# Shaping a minibinder for an EthD domain-containing protein

The target is an EthD domain-containing protein from an Acidimicrobiales bacterium.

Target sequence: MVGPDGPAPVEGEGLGDGPVRLIAFVKRREGTTREEFLEHWRDRHGPLIRDTPGLARHIERYEQMAARPGDRSGWDGVAVQQFRSWSDFVGLLSDPAAAAMRADEEAFLDPASTKVVFTADRVVVIGDDALTSDVEMTLDEPVTPLDELSPEGGREPRERSR

Starting binder: SLEELRKELKELFEKFGVKVEITEDKIRLDFSKAKNLSFDQFVYFFKFYPDAGVKVDKKNGILIFSAKHEQVIKDLIKMLKNQQ

Co-folded model of the target and the binder:
Amino acid sequence: MVGPDGPAPVEGEGLGDGPVRLIAFVKRREGTTREEFLEHWRDRHGPLIRDTPGLARHIERYEQMAARPGDRSGWDGVAVQQFRSWSDFVGLLSDPAAAAMRADEEAFLDPASTKVVFTADRVVVIGDDALTSDVEMTLDEPVTPLDELSPEGGREPRERSR
Amino acid sequence: SLEELRKELKELFEKFGVKVEITEDKIRLDFSKAKNLSFDQFVYFFKFYPDAGVKVDKKNGILIFSAKHEQVIKDLIKMLKNQQ
Repeated sequence: MVGPDGPAPVEGEGLGDGPVRLIAFVKRREGTTREEFLEHWRDRHGPLIRDTPGLARHIERYEQMAARPGDRSGWDGVAVQQFRSWSDFVGLLSDPAAAAMRADEEAFLDPASTKVVFTADRVVVIGDDALTSDVEMTLDEPVTPLDELSPEGGREPRERSR
Repeated sequence: SLEELRKELKELFEKFGVKVEITEDKIRLDFSKAKNLSFDQFVYFFKFYPDAGVKVDKKNGILIFSAKHEQVIKDLIKMLKNQQ
């Protein structure tokens, strides 16, 4: 046996019954501005996936995280997609509807630069996942007397950028 | 086994008119006469297997990748079965 080789092929099943999370680091297509990229991602690509049953049915959760203004990494954003299993991810790739998704990605991303990590379980070291859901729902319940909670005074949407 | 997976993969692709050549190290797919199967779908698929050693010739509709990557072969078989 002669040369070094690259990493050995993974012998185990890449398929499991548990969830898998795709984390993609993306760069915008050359010739687009950051604002053009963000508008397309939020207002066209996201709704395409959400509103197309052949795409949405494979995906348990999909989040878009734009790089902050002034970020120095060279990345424009991070997409997180969660699937119930590796088979659901492969199902997305094989769905006839995925042609529209691929075509739309070409319109605003640099697909050659995309880097992907697949993760399984998440460990929350600091934070409480229940806080964001439960607080919003309980503010709509009858009644803690308005005069004496130490809450934020209800939840109002912040001003949107634009 | 890997040999059995390669044989199954070849048979499945050939049902769609894709010509398949397998050596010890490489699998070559020729989509030039493919019917009802998208070349671009498989180009996109391989972006999620950077360790498969894929080479793409879009002009001629040819994909070449490692014959030794068991997981990619299993997942390609699954994709092809979903097309039937």

Every structure and binding effect described here is a computational prediction, not a measurement.

## Helices 2 and 3 of the binder

Is the binder with Phe48Leu/Lys78Gln predicted to be weaker or stronger than the starting design? Much weaker. Binder Phe48, on helix 2, lies against a hydrophobic patch formed by target Leu22, Phe89, Leu93, Val116 and Phe118. Binder Lys78, on helix 3, hydrogen-bonds to target Ser87 and rests on Val90. The variant has no reliable placement on the target. Leucine may fill the patch less well than a ring, but the two swaps cannot be judged separately. The starting binder remains the working design.

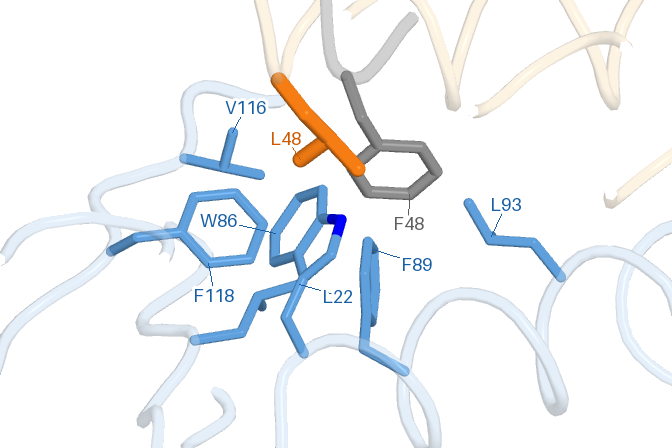
Phe48Leu beside target Leu22, Phe89, Leu93, Val116 and Phe118, with the old side chain gray, the new one orange and target residues blue. These views use one predicted model apiece and draw its polar contacts as dashes; the description keeps to bonds found in a majority of the models.

Would the Met79Lys variant be expected to bind better or worse than the working design? Far worse. Met79, on binder helix 3, sits against target Ser94, and with lysine the binding position becomes uncertain. The side chains are similar in length, so the likely trouble is a charge placed where it is partly shielded from water.

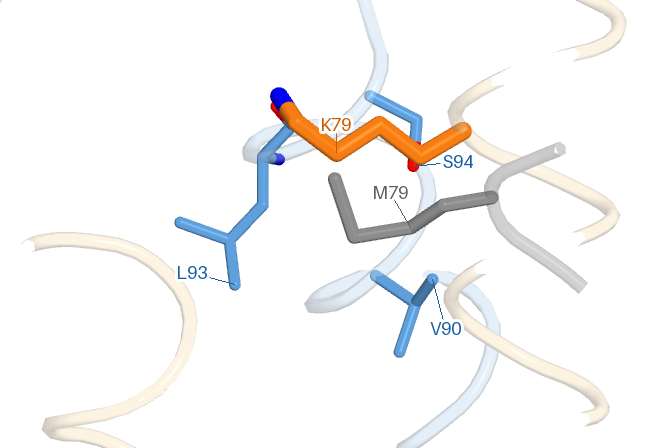
Met79Lys near target Val90, Leu93 and Ser94.

Going by the prediction, would you keep Lys47Phe/Asp75Trp or drop it? Drop it; modelled binding suffers badly. Binder Lys47, on helix 2, only grazes target Pro111, while Asp75, on helix 3, hydrogen-bonds to target Trp86 and touches Val90. No dependable complex emerges. Either bulky ring could crowd the interface, and neither is tested alone.

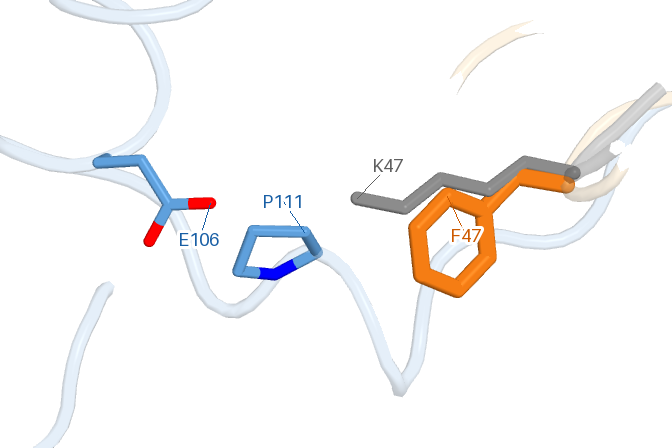
Lys47Phe, laid onto the earlier design's pose, near target Glu106 and Pro111.

## Around target Leu93 and Arg102

Is the Gln41Leu variant predicted to bind more weakly than the working design, or more strongly? Much more weakly, most likely. Gln41, on binder helix 2, hydrogen-bonds to the backbone of target Leu93 and leans on Arg102. Leucine's side chain cannot make that bond, and the variant finds no settled position. This spot appears to suit a polar amide better than a hydrocarbon.

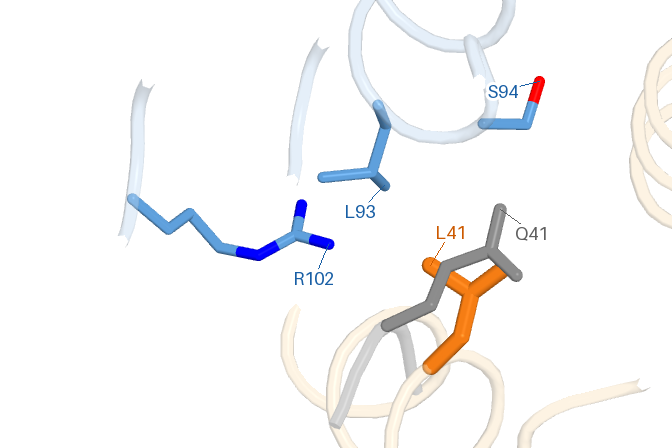
Gln41Leu beside target Leu93, Ser94 and Arg102.

What is your best estimate: does Phe45Leu strengthen, weaken or preserve binding? It weakens it sharply, by this prediction. Phe45, on binder helix 2, rests on target Leu93, and the leucine variant cannot be placed with certainty. That modest contact hardly explains so large a loss. The ring may also brace the binder's own fold.

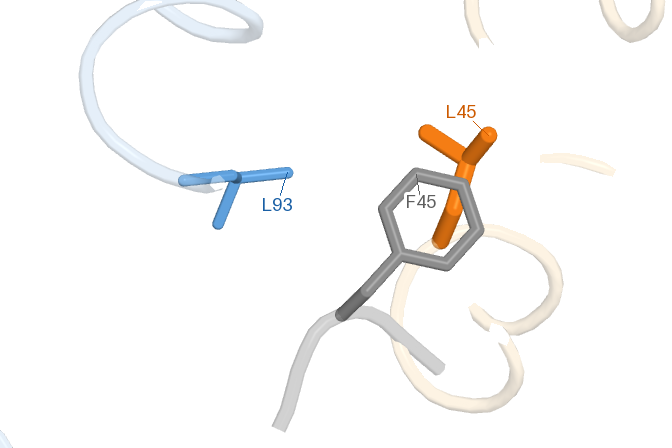
Phe45Leu next to target Leu93.

If Tyr44Arg/Glu70Phe were the only difference from the working design, would predicted binding stay the same? No, it would fall steeply. Tyr44, on binder helix 2, lies against target Leu93, Met101, Arg102 and Glu105, and hydrogen-bonds to Glu105. Binder Glu70, on helix 3, has no lasting contact. The variant yields no trustworthy complex. Arginine could in principle pair with target Glu105, but it lacks the ring and brings positive charge near Arg102. That makes it the likelier culprit, though this design cannot prove it.

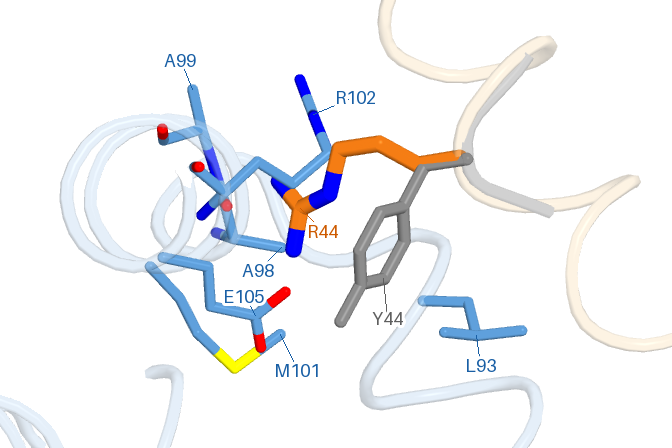
Tyr44Arg, laid onto the earlier design's pose, among target Leu93, Met101, Arg102 and Glu105.

With Gln41Leu/Gln71Arg, is the modelled binding weaker or stronger? Far weaker, and the binder's position is again unresolved. Besides removing the bond from binder Gln41 to target Leu93, this design alters Gln71, on helix 3, which touches Gly14 in a target loop. Gln41Leu is already very costly alone, so all we learn is that Gln71Arg does not rescue it.

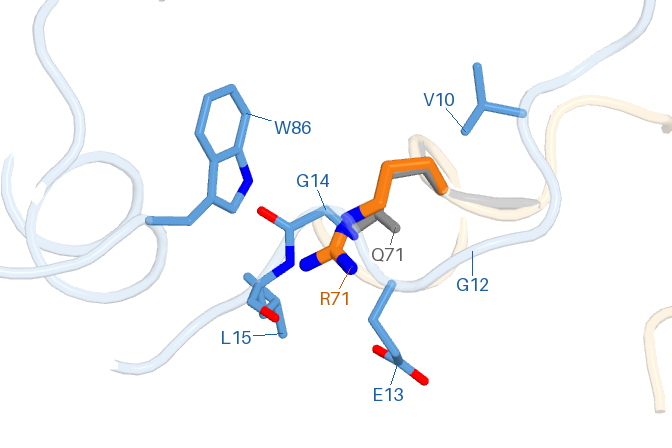
Gln71Arg, laid onto the earlier design's pose, near target Glu13, Gly14, Leu15 and Trp86.

## Helix 3 and its surroundings

Should the Lys10Gln/Asp75Met variant bind better or worse than the working design? Better, the prediction says. Binder position 10, on helix 1, has no steady contact with the target before or after. At binder position 75, methionine gives up aspartate's hydrogen bond to target Trp86 and instead nestles against Leu15, Trp86, Phe89 and Val90. A flexible, nonpolar chain plausibly suits these greasy neighbors better than a charge does, although the swaps are not tested separately.

The binder also shifts. Its Met79 gains contact with target Val90, its Gln41 loses the backbone bond to Leu93, and its Tyr49 leaves Trp86. Both swaps are carried forward in the new working design.

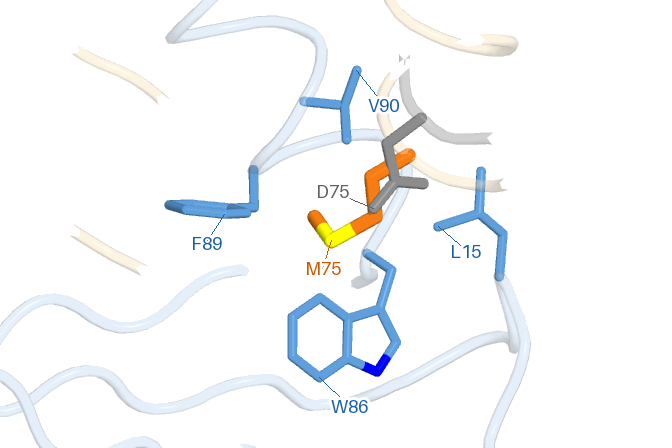
Asp75Met among target Leu15, Trp86, Phe89 and Val90.

On the modelled result, would you keep or drop Phe45Ser/Leu80Thr? Drop it; predicted binding suffers greatly. Binder Phe45 now only brushes target Leu93, and Leu80, on helix 3, makes no regular contact, yet the variant has no clear placement. Interface contacts do not explain this. Trading hydrophobic residues for small polar ones may loosen the binder's core.

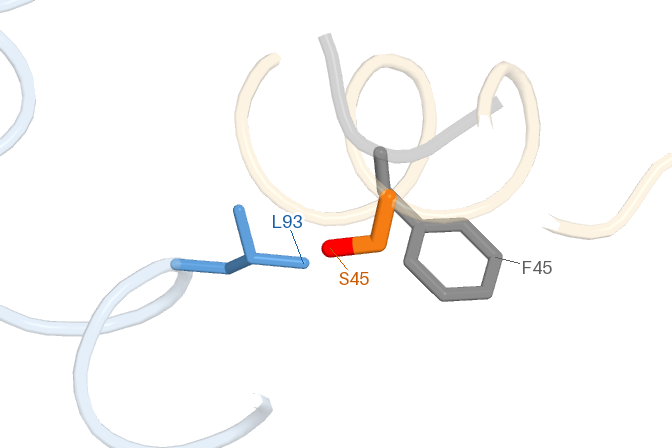
Phe45Ser next to target Leu93.

On this new working design, is Met79Lys expected to bind more weakly or more strongly? Far more weakly, most likely. Binder Met79 now lies on target Val90 and Leu93, and lysine again leaves the complex undefined. These nonpolar partners offer nothing to balance a charge, which fits the earlier result.

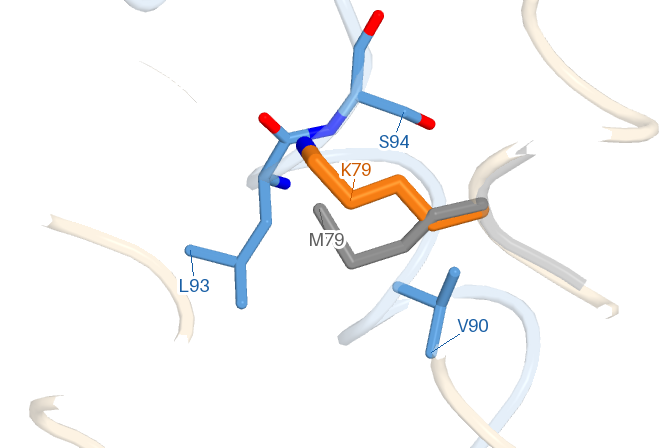
Met79Lys, laid onto the earlier design's pose, near target Val90, Leu93 and Ser94.

Would you estimate that Val72Phe/Gln83Asn strengthens, weakens or preserves binding? It weakens it greatly, by this computed estimate. Both residues are on binder helix 3, where Val72 has no persistent target contact and Gln83 hydrogen-bonds to the backbone of target Ser94. The variant cannot be positioned reliably. The shorter asparagine might miss that bond, or the larger phenylalanine might disturb the binder's packing.

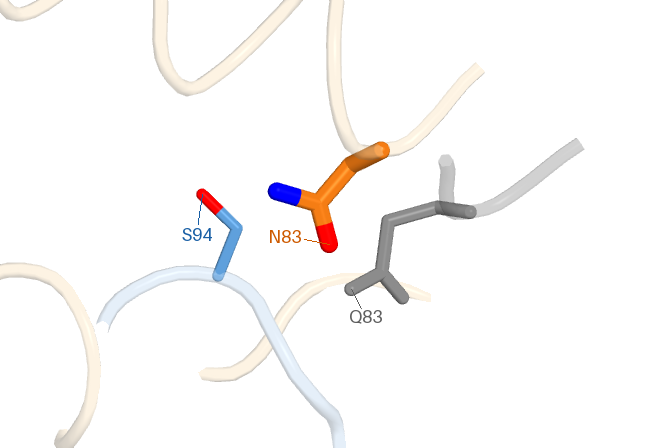
Gln83Asn beside target Ser94.

## Helix 2 and the edges of the interface

If only Phe45Ser/His69Leu separated a variant from the working design, would computed binding be unchanged? No, it would decrease greatly, with no convincing complex. Binder Phe45 lightly touches target Leu93, and His69, in a binder loop, skims target Pro9. Such faint contacts say little about the loss. Replacing Phe45 is a recurring suspect, but His69Leu may contribute.

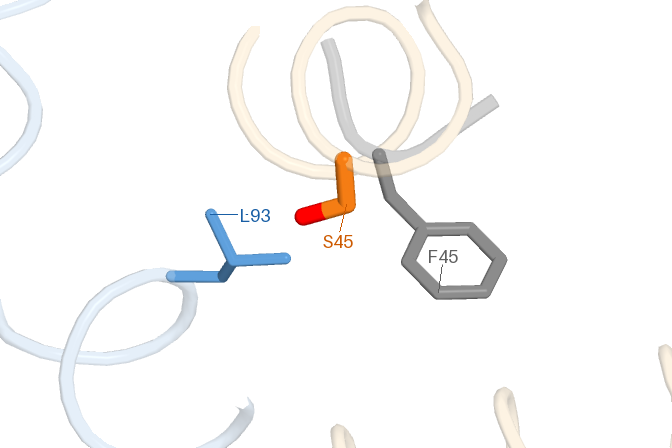
Phe45Ser, laid onto the earlier design's pose, next to target Leu93.

Does the binder with Tyr44Gly come out weaker or stronger in the prediction? Much weaker, and its placement is lost. Glycine removes the ring that covers target Leu93, Met101, Arg102 and Glu105, along with the hydroxyl that bonds to Glu105. It also tends to destabilize helices. This lone swap shows that binder position 44 matters, without separating those effects.

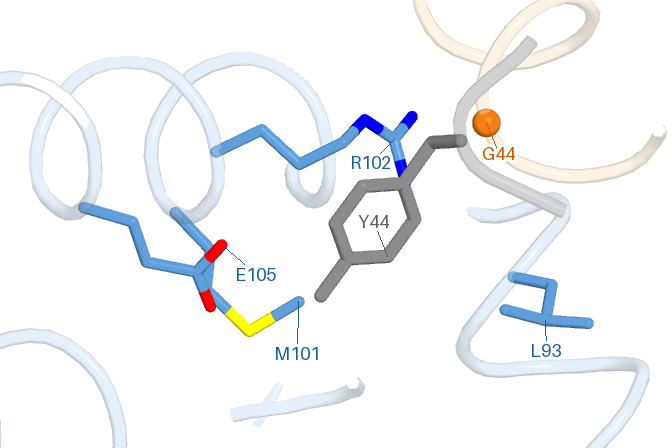
Tyr44Gly among target Leu93, Met101, Arg102 and Glu105.

Would Gln83Asn alone be expected to bind better or worse than the working design? Neither; about the same. The shorter side chain loses the backbone bond and just reaches target Ser94, while binder Gln41 gains contact with that serine. The bond seems dispensable, which points to Val72Phe, alone or in combination, as the problem in the earlier pair. The working design retains Gln83.

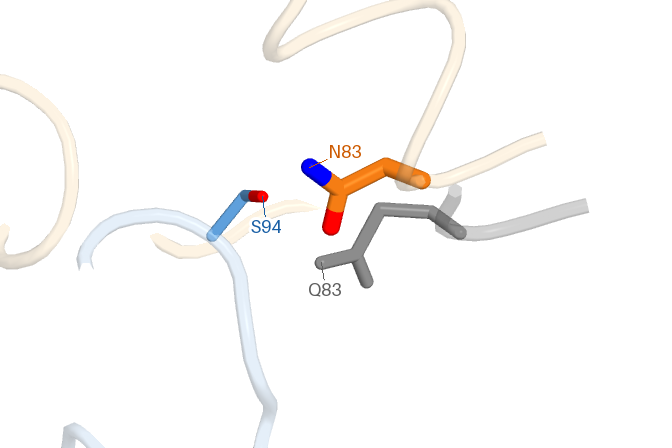
Gln83Asn alongside target Ser94.

Judging by predicted binding, is Phe45Ser/Phe48Leu one to keep or drop? Drop it; binding is modelled as far poorer. This design removes the binder's Phe45 ring near target Leu93 and its Phe48 ring from the patch of Leu22, Phe89, Leu93, Val116 and Phe118. No credible arrangement remains. The extensive contacts of Phe48 suggest that it is an anchor, though it is never changed alone.

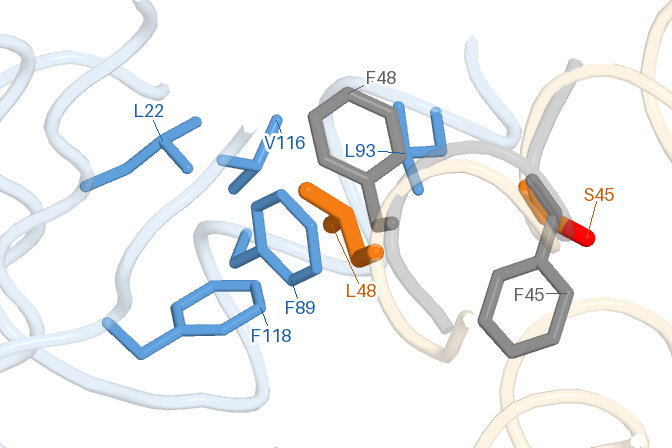
Phe45Ser/Phe48Leu, laid onto the earlier design's pose, near target Leu22, Phe89, Leu93, Val116 and Phe118.

With the binder in its shifted position, is Gln41Leu predicted to bind more weakly or more strongly than the working design? More weakly, most likely, though the penalty is smaller than before. Glutamine and leucine both make only glancing contact with target Leu93, Ser94 and Arg102, and binder Lys74 gains contact with target Leu15. The contacts do not account for the decline. With the backbone bond already gone, glutamine may simply suit this partly polar edge better.

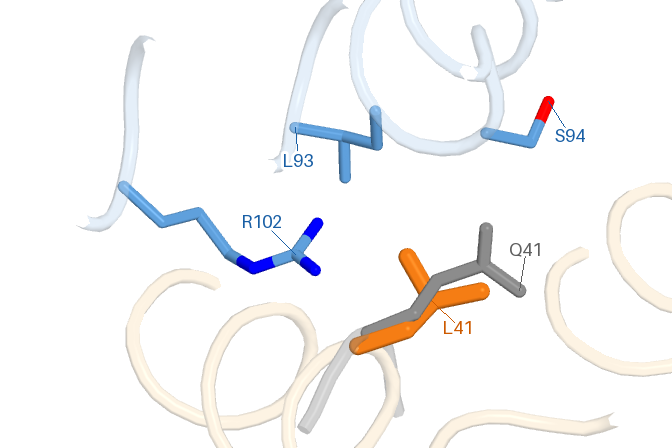
Gln41Leu near target Leu93, Ser94 and Arg102.

## The loop after helix 2

What is your best guess: does Tyr49Phe strengthen, weaken or preserve binding? It strengthens it, by this prediction. Tyr49, in a binder loop, rests on target Phe118. Phenylalanine keeps that contact and adds target Phe89, which binder Met75 no longer touches. Removing the hydroxyl probably spares the cost of burying a polar group among hydrophobic rings. The swap joins the working design.

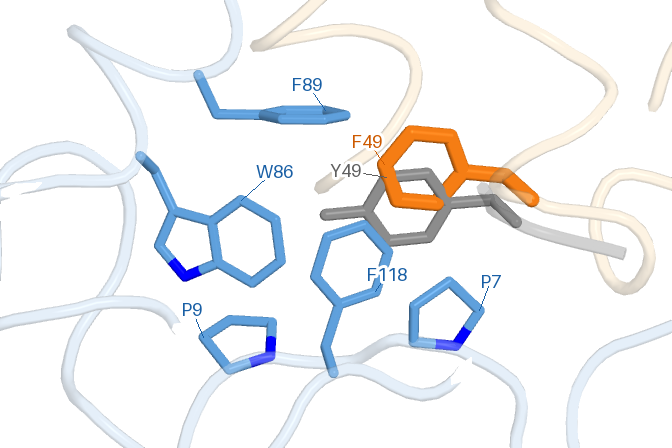
Tyr49Phe near target Trp86, Phe89 and Phe118.

If Phe49Met were the only change to the working design, would predicted binding remain the same? Yes, roughly. Methionine touches target Phe89 and Phe118 just as phenylalanine does. This binder position appears to need nonpolar bulk more than an aromatic ring. With no gain, Phe49 stays.

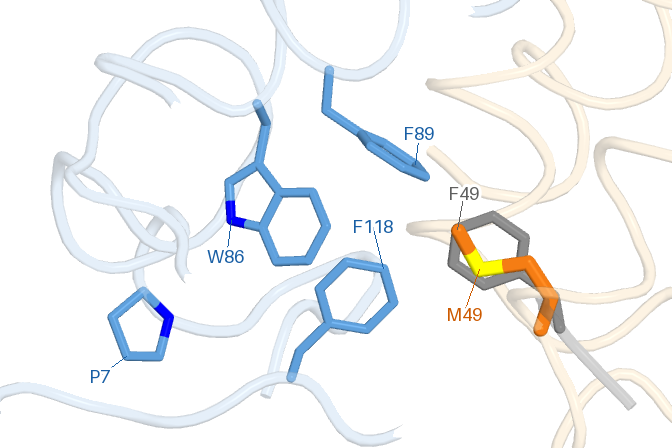
Phe49Met near target Trp86, Phe89 and Phe118.

## What the target wants

The best design carries Lys10Gln/Tyr49Phe/Asp75Met. It is predicted to bind far better than the starting binder, and its interface is modelled with confidence.

Final binder: SLEELRKELQELFEKFGVKVEITEDKIRLDFSKAKNLSFDQFVYFFKFFPDAGVKVDKKNGILIFSAKHEQVIKMLIKMLKNQQ

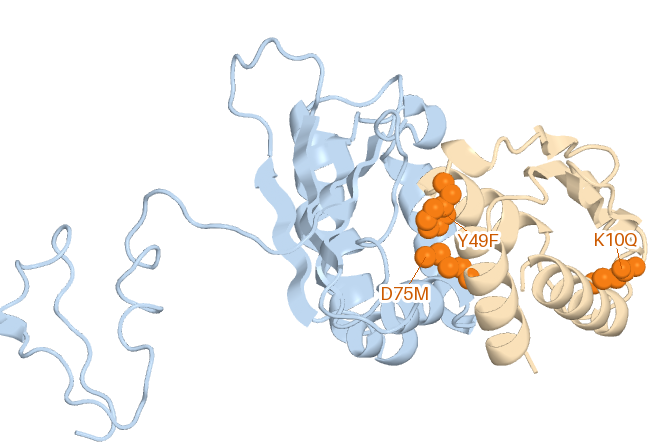
The whole final complex, with the target pale blue, the binder pale orange and side chains that differ from the start as orange spheres.

The predictions favor broad nonpolar coverage of the target. On binder helix 2, that means Phe48 on the patch around target Phe89, Leu93 and Phe118, Phe45 beside Leu93, and Tyr44 supplying both a ring and a hydrogen bond to Glu105. At binder position 49, phenylalanine or methionine suits target Phe89 and Phe118.

On helix 3, the favored design places Met75 against target Leu15, Trp86 and Val90, and Met79 against Val90, Leu93 and Ser94. Binder Lys78 rests on target Val90, and Asn82 hydrogen-bonds to Ser94, though neither is tested alone. At the edges, binder position 41 prefers glutamine to leucine, while 83 accepts glutamine or asparagine.

The predictions argue against a positive charge at binder position 79 and against shrinking the rings at 44 and 45. Paired swaps also suggest caution over leucine at 48 and bulky rings at 47, 72 or 75.